User: What is this target, and what is its binding site like?

Target: MRLHHVGLVVKDVEKVARSLEDFLGLTYISGPTEDPIQRVRAIFLELGWGKGLSLELLEPTSEDSPVVKFQRRGGGIHHLCFEVEDIEGEIERLRERGVQLVKEPVPAVGFGGRRIAFLFPVKGFLVELVEKKAPGR

Starting binder: DKKEILKKAKEKLLEKSKGLSGDNKQVVALFYVVIAVGVLDKGMDEDEVDKMVDSLIELFKNDDPEEAAMEFAKIVQSKQ

Model: The target is a bacterial methylmalonyl-CoA epimerase, paired here with a helical minibinder of 80 residues. The site is largely hydrophobic: target strands supply Leu3, Val6, Leu8 and Ile77, a helix adds Leu20 and Phe23, and loops carry Trp49 and Phe125. All structures and binding effects here are computed, not measured.

User: Is L30V+L40A an upgrade over the starting binder?

Model: No, it's a predicted downgrade. Both helix 2 leucines shrink. Val30 trades target Leu3 for Val6, Leu47 and Leu53, while Ala40 leaves target Phe23 and only grazes Ser19. The binder shifts, and its Asp23 loses a salt bridge to target Lys51. Smaller side chains probably fill this surface less well.

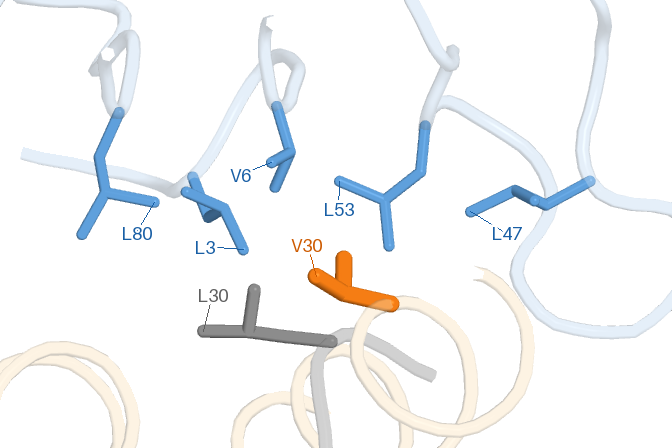
L30V is shown with the old side chain gray, the new one orange, and target residues including Leu3, Val6 and Leu53 blue. These views use one predicted model apiece and draw its polar contacts as dashes; the text counts only contacts that most of the models share.

User: Does the K10H+Q26W+Y32I mutant lose affinity for the target?

Model: Yes, predicted affinity falls sharply. Binder Lys10 and Tyr32 originally lie against target Trp49, and Gln26 hydrogen-bonds to the target's Leu3 backbone. The mutant cannot be placed reliably, so there are no new contacts to explain the loss.

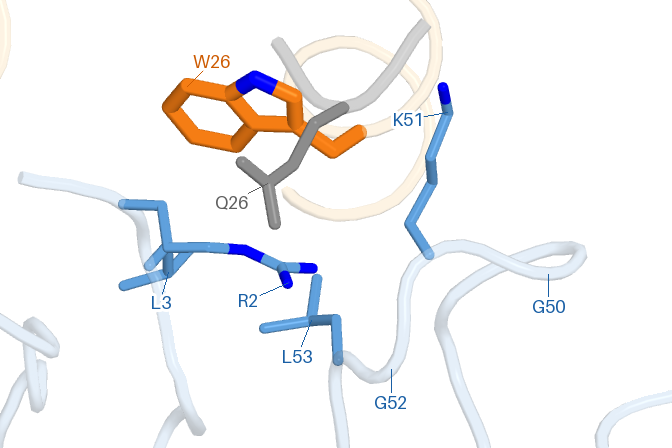
Q26W is shown with target Arg2, Leu3, Lys51 and Leu53.

User: Does A69D+M70S help or hurt?

Model: It hurts predicted binding badly. In helix 4, Met70 originally touches target Val122, while Ala69 has no lasting partner. Adding charge and removing a hydrophobic side chain may spoil this face, though the mutant's placement is too uncertain to tell.

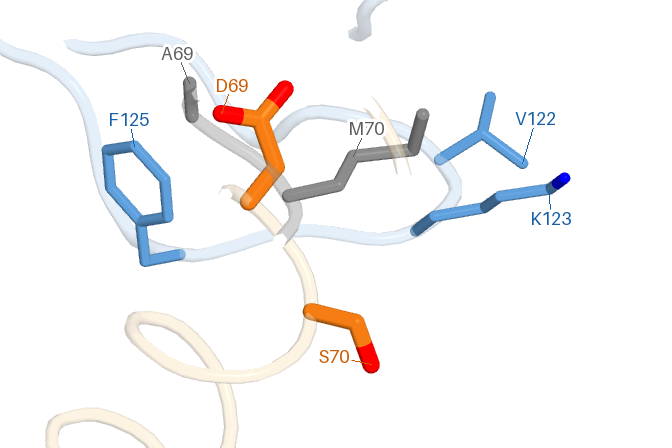
A69D+M70S is shown with target Val122, Lys123 and Phe125.

User: Is K74E+Q77A an upgrade over the starting binder?

Model: Yes, it's a predicted upgrade, and both mutations carry forward. In helix 4, Lys74 has no stable contact, whereas Glu74 meets target Lys123 and Phe125, plausibly suiting the lysine's positive charge. Ala77 gives up glutamine's hydrogen bond to the target's Gly124 backbone and just brushes Phe125.

The binder also resettles: its Phe31 reaches target Val6 and Leu80, and its Val33 reaches Leu20, while the Lys51 salt bridge and Gln26's hydrogen bond disappear. The benefit may come from this wider repacking.

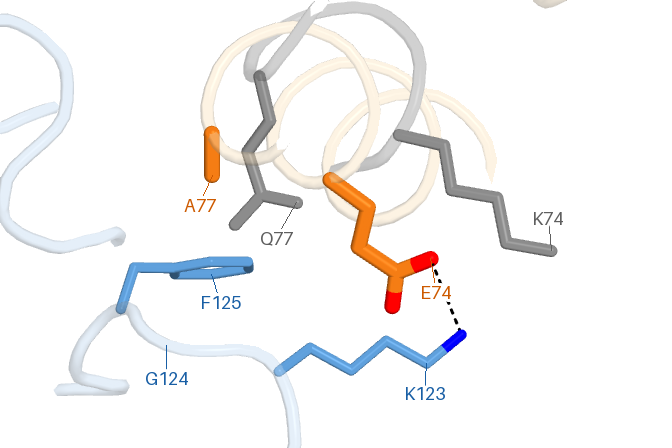
K74E+Q77A is shown with target Lys123, Gly124 and Phe125.

User: Does adding Q26K+L40I+E66Q cost affinity?

Model: No, it gains predicted affinity and becomes the best design so far. Binder position 26 moves from target Lys51 to Trp49, whose ring can suit a lysine's long chain. Ile40 keeps target Ser19 and Phe23 and adds Leu20. Gln66 retains a hydrogen bond to the target's Leu3 backbone while exchanging Met1 and Phe82 for Arg2. No single mutation can be credited, and all three carry forward.

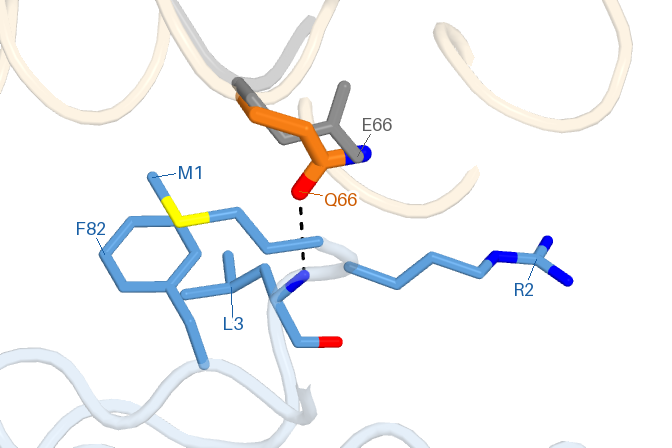
E66Q is shown with target Met1, Arg2, Leu3 and Phe82.

User: Does E11K+L30Y+M70I help or hurt?

Model: It hurts modelled binding. Binder Leu30 nestles among target Leu3, Val6, Leu53 and Leu55. Tyr30 adds hydrogen bonds to the target backbone at Val6 and Ser54 but leaves Leu55. Ile70 keeps target Phe82 without methionine's reach to Phe125 and Val127, and binder position 11 stays out of contact. Lost packing may outweigh the new bonds.

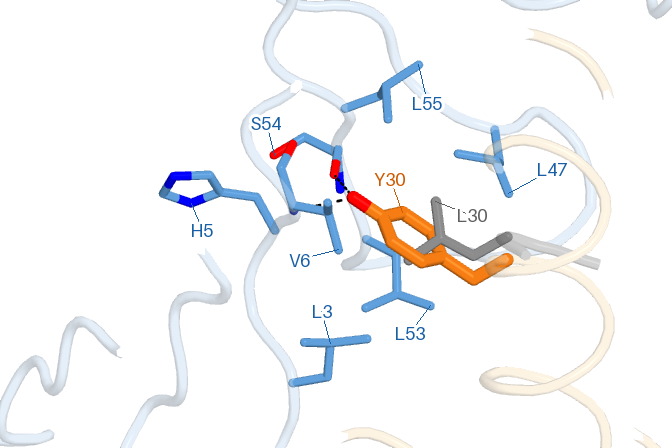
L30Y is shown with target Leu3, Val6, Ser54 and Leu55.

User: Is L30Y+V33L+V34I an upgrade over the best design so far?

Model: No, it's a large predicted downgrade. Tyr30 bonds to the target's Ser54 backbone, but Leu33 loses target Leu20 and Ile34 loses target Val6. Binder Met70 also slides off target Phe125 and Val127. Enlarging these neighbours together may keep helix 2 from seating closely.

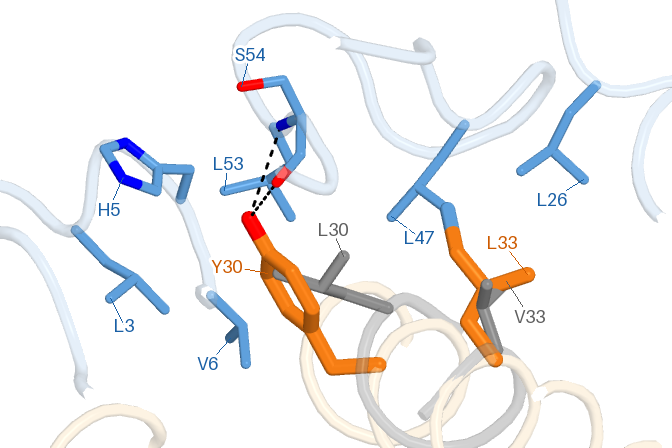
L30Y+V33L is shown with target Val6, Leu26, Leu47 and Ser54.

User: Does the L30Y+V76M mutant lose affinity?

Model: Yes, computed affinity drops. Met76 rests on target Ile77, just as valine does. Tyr30 again bonds to the target backbone, while binder Val33 loses target Leu20. The bulky ring may be displacing its own helix.

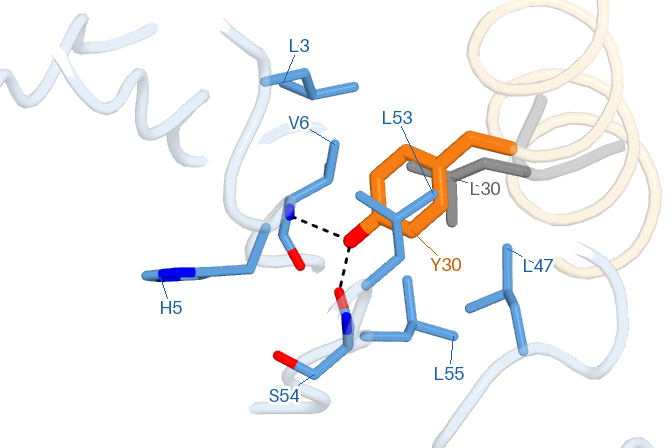
L30Y is shown with target His5, Val6, Leu53 and Ser54.

User: Does A29I+V37F help or hurt?

Model: It hurts greatly in the predictions. Ile29 keeps target Trp49 and adds Leu47. Phe37 retains valine's contacts with target Leu8 and Val16 but swaps Leu20 for Val10. Binder Asp41 loses target Val10 and its hydrogen bond to the Lys11 backbone, suggesting that the added bulk crowds out useful neighbours.

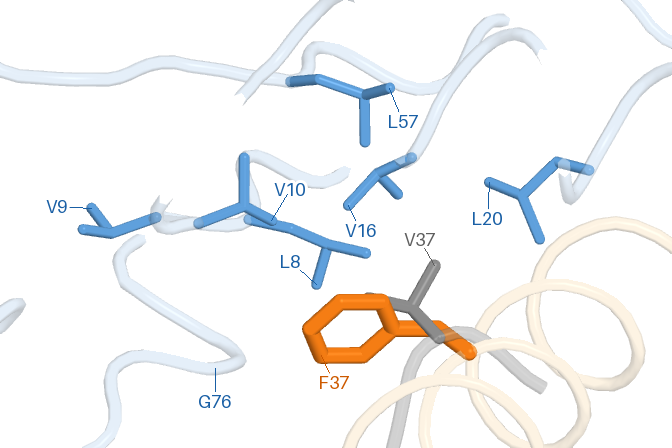
V37F is shown with target Leu8, Val10, Val16 and Leu20.

User: Is K10F+L30Y an upgrade for binding?

Model: No, it's a steep predicted downgrade. Binder position 10, in helix 1, has no persistent target contact either way. Tyr30 makes its backbone bonds, but binder Val33 loses target Leu20, and Val34 loses target Val6 and Leu8. Helix 2 seems less well seated, though the contacts don't explain Phe10's part.

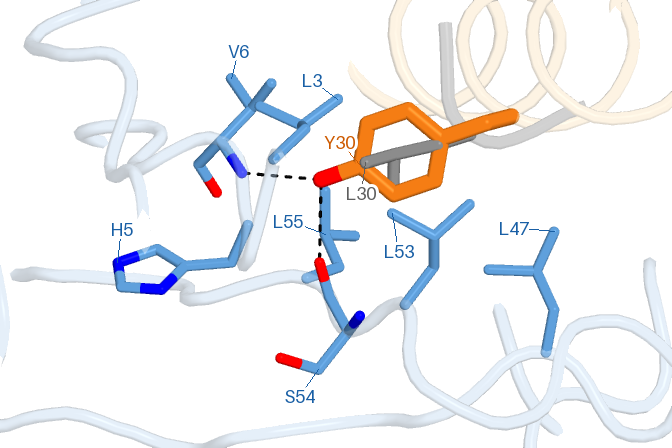
L30Y is shown with target Leu3, Val6, Leu47 and Ser54.

User: Does the I40V+V76T mutant lose affinity?

Model: Yes, it is expected to bind more weakly. The shorter Val40 trades target Leu20 for Val16. Thr76 puts a hydroxyl where valine has a methyl and scarcely reaches target Ile77, against which binder Gln80 also stops packing. Both mutations plausibly thin the hydrophobic contact.

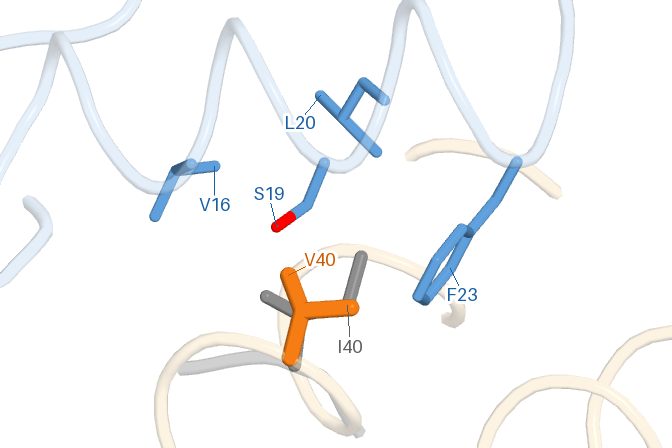
I40V is shown with target Val16, Ser19, Leu20 and Phe23.

User: Does V76W+Q80H help or hurt?

Model: Neither: predicted binding is about the same, so the pair isn't kept. Trp76 stays on target Ile77. At the binder's end, Gln80 touches target Phe70, Gly76 and Ile77 and bonds to the Ile77 backbone, whereas His80 only skims Arg73 and Gly75. The larger tryptophan may offset that loss.

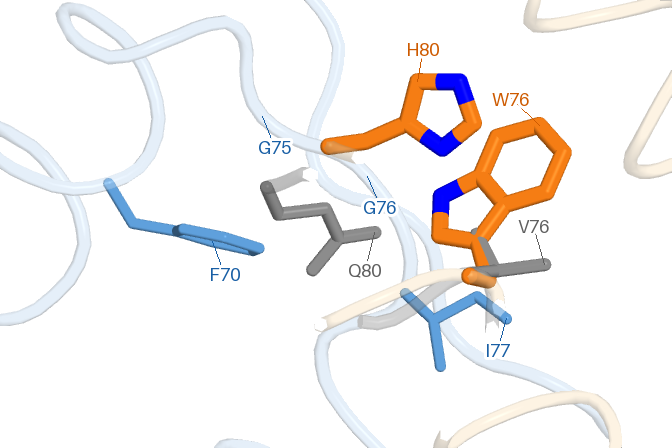
V76W+Q80H is shown with target Phe70, Gly75, Gly76 and Ile77.

User: Is A29P+Q80K an upgrade over the best design so far?

Model: No, it's a major downgrade in modelled binding. Pro29 still meets target Trp49, but proline lacks a backbone amide hydrogen and may distort helix 2. Lys80 keeps none of glutamine's contacts. Binder Val34 and Ile40 also lose target Val6 and Leu20, respectively.

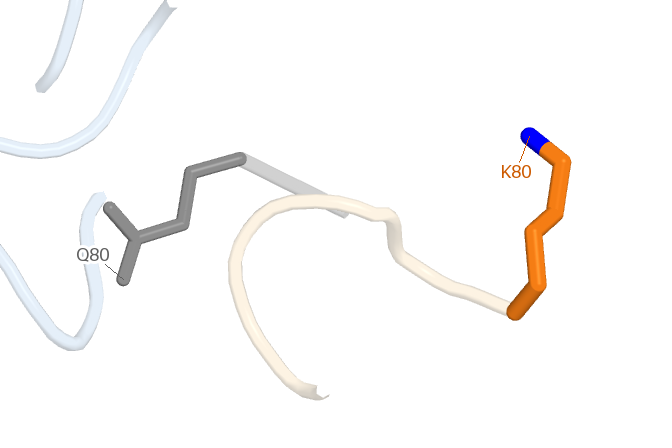
Q80K is shown with the old binder laid onto the new pose and no target residue near enough to draw.

User: Does the K25A+L30I mutant lose affinity?

Model: No, predicted affinity is roughly preserved, though the mutations aren't carried forward. Binder Lys25 only brushes target Trp49, so alanine sacrifices little. Ile30 keeps target Val6 and Leu55 and replaces Leu3 and Leu53 with Leu47. An aliphatic side chain of leucine's size appears acceptable here.

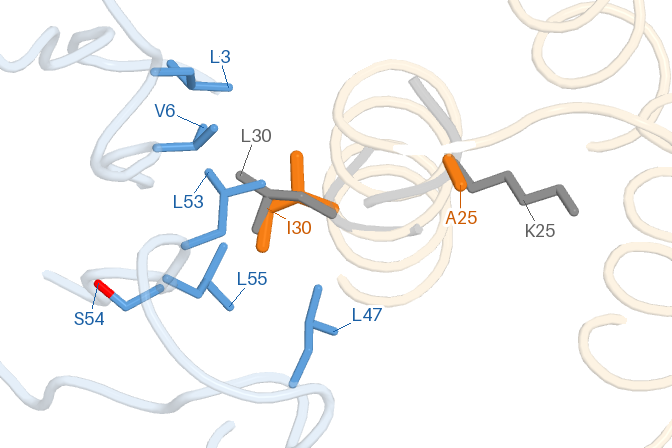
K25A+L30I is shown with target Leu3, Val6, Leu47 and Leu55.

User: Does K26V+A36V help or hurt?

Model: It hurts computed binding severely. Val26 leaves target Trp49 for Gly50 and Leu53. Val36 presses on target Leu20 and Leu24, which alanine hardly reaches, while binder Ile40 loses Leu20. Either the lost tryptophan contact or crowding against the target helix could be responsible.

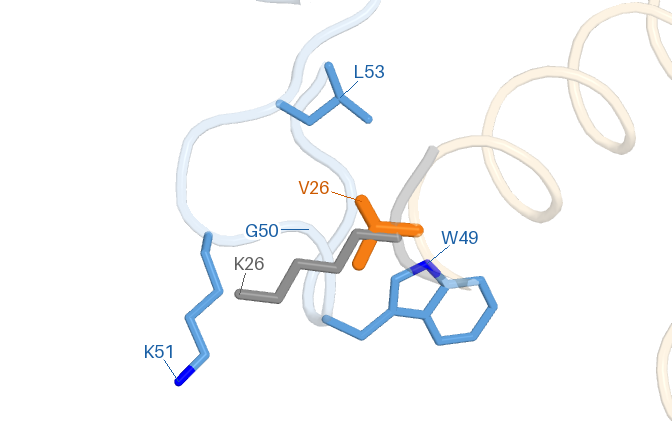
K26V is shown with target Trp49, Gly50, Lys51 and Leu53.

User: Is I40A+A69E an upgrade for binding?

Model: No, it's a large predicted downgrade, with no dependable bound arrangement. Ala40 removes most of the side chain that covers target Ser19, Leu20 and Phe23. Binder Ala69 sits just within reach of target Leu3 and Leu80, oily surroundings that probably disfavor glutamate.

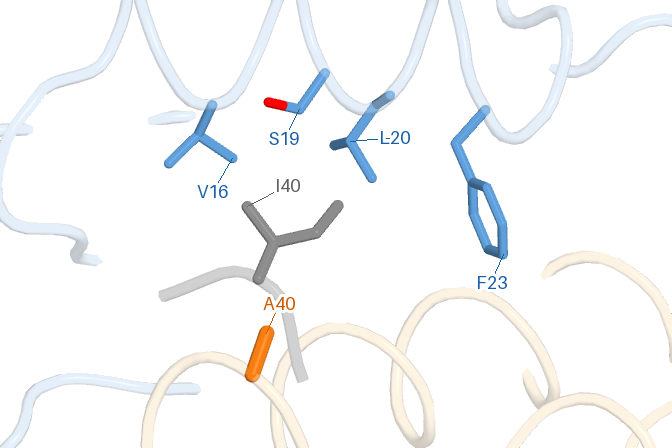
I40A is shown with target Val16, Ser19, Leu20 and Phe23.

User: Does the D1S+L30Y+V34I mutant lose affinity?

Model: Yes, predicted affinity is lost. Binder position 1 remains uninvolved, and Ile34 keeps valine's partners, target Val6, Leu8 and Ile77. Tyr30 forms its backbone bonds, but binder Phe31 loses target Val6 and Val33 loses target Leu20, again suggesting disturbed packing around the ring.

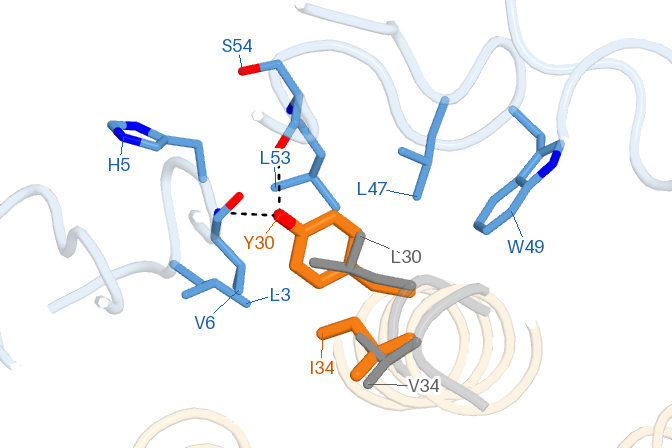
L30Y+V34I is shown with target Leu3, Val6, Leu53 and Ser54.

User: Does L30Y+M52D+M70I help or hurt?

Model: It hurts expected binding. Binder position 52, in helix 3, has no regular target partner before or after. Tyr30 bonds to target Val6 and Ser54, yet Ile70 loses target Phe125 and Val127, and binder Val33 and Val34 lose target Leu20 and Val6, respectively. The hydrogen bonds apparently don't repay the lost packing.

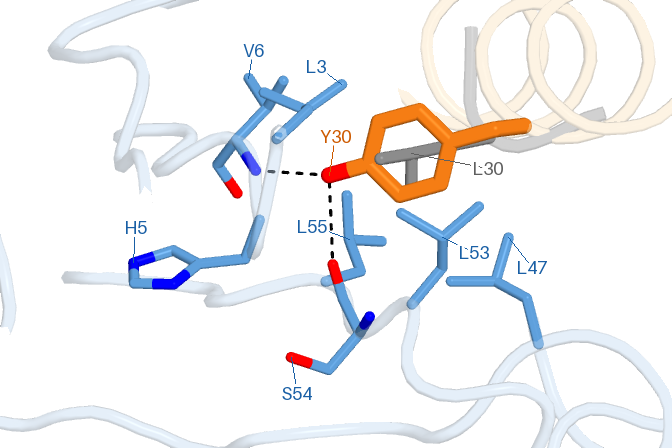
L30Y is shown with target His5, Val6, Ser54 and Leu55.

User: Which design is best overall?

Model: The one carrying Q26K+L40I+E66Q+K74E+Q77A. It is predicted to bind far better than the start, with a confidently modelled interface.

Final binder: DKKEILKKAKEKLLEKSKGLSGDNKKVVALFYVVIAVGVIDKGMDEDEVDKMVDSLIELFKNDDPQEAAMEFAEIVASKQ

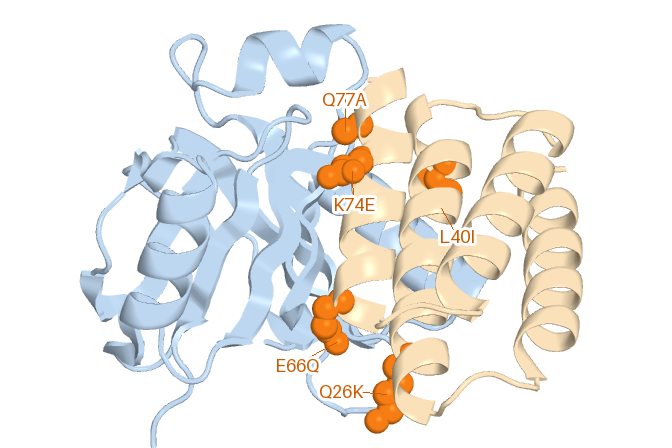
The final complex is shown with the target pale blue, the binder pale orange, and side chains that differ from the start as orange spheres.

User: What does this target want from a binder?

Model: The predictions favor a closely fitted hydrophobic face on helix 2. Binder Leu30, Phe31 and Val34 cover the target strands around Val6, while Val33, Val37 and Ile40 converge on target Leu20. Isoleucine also seems tolerated at binder position 30. At the edges, binder Lys26 and Ala29 meet target Trp49, and binder Lys3 pairs with target Asp22.

On helix 4, they favor a long, flexible Met70, small Ala73 and Ala77, and Glu74 around target Phe125, with a hydrophobic residue at 76 against target Ile77. The binder's polar Asp41, Lys42, Gln66 and Gln80 bond to the target backbone at Lys11, Gly75, Leu3 and Ile77, respectively.

They disfavor binders with tyrosine at 30, extra bulk at 29, 33, 36 or 37, proline at 29, shorter side chains at 40 or 70, or negative charge at 69. Each of these appears only alongside other mutations, so individual blame is an inference. Overall, the predictions favor preserving the fit of the whole hydrophobic face over adding local hydrogen bonds or bulk.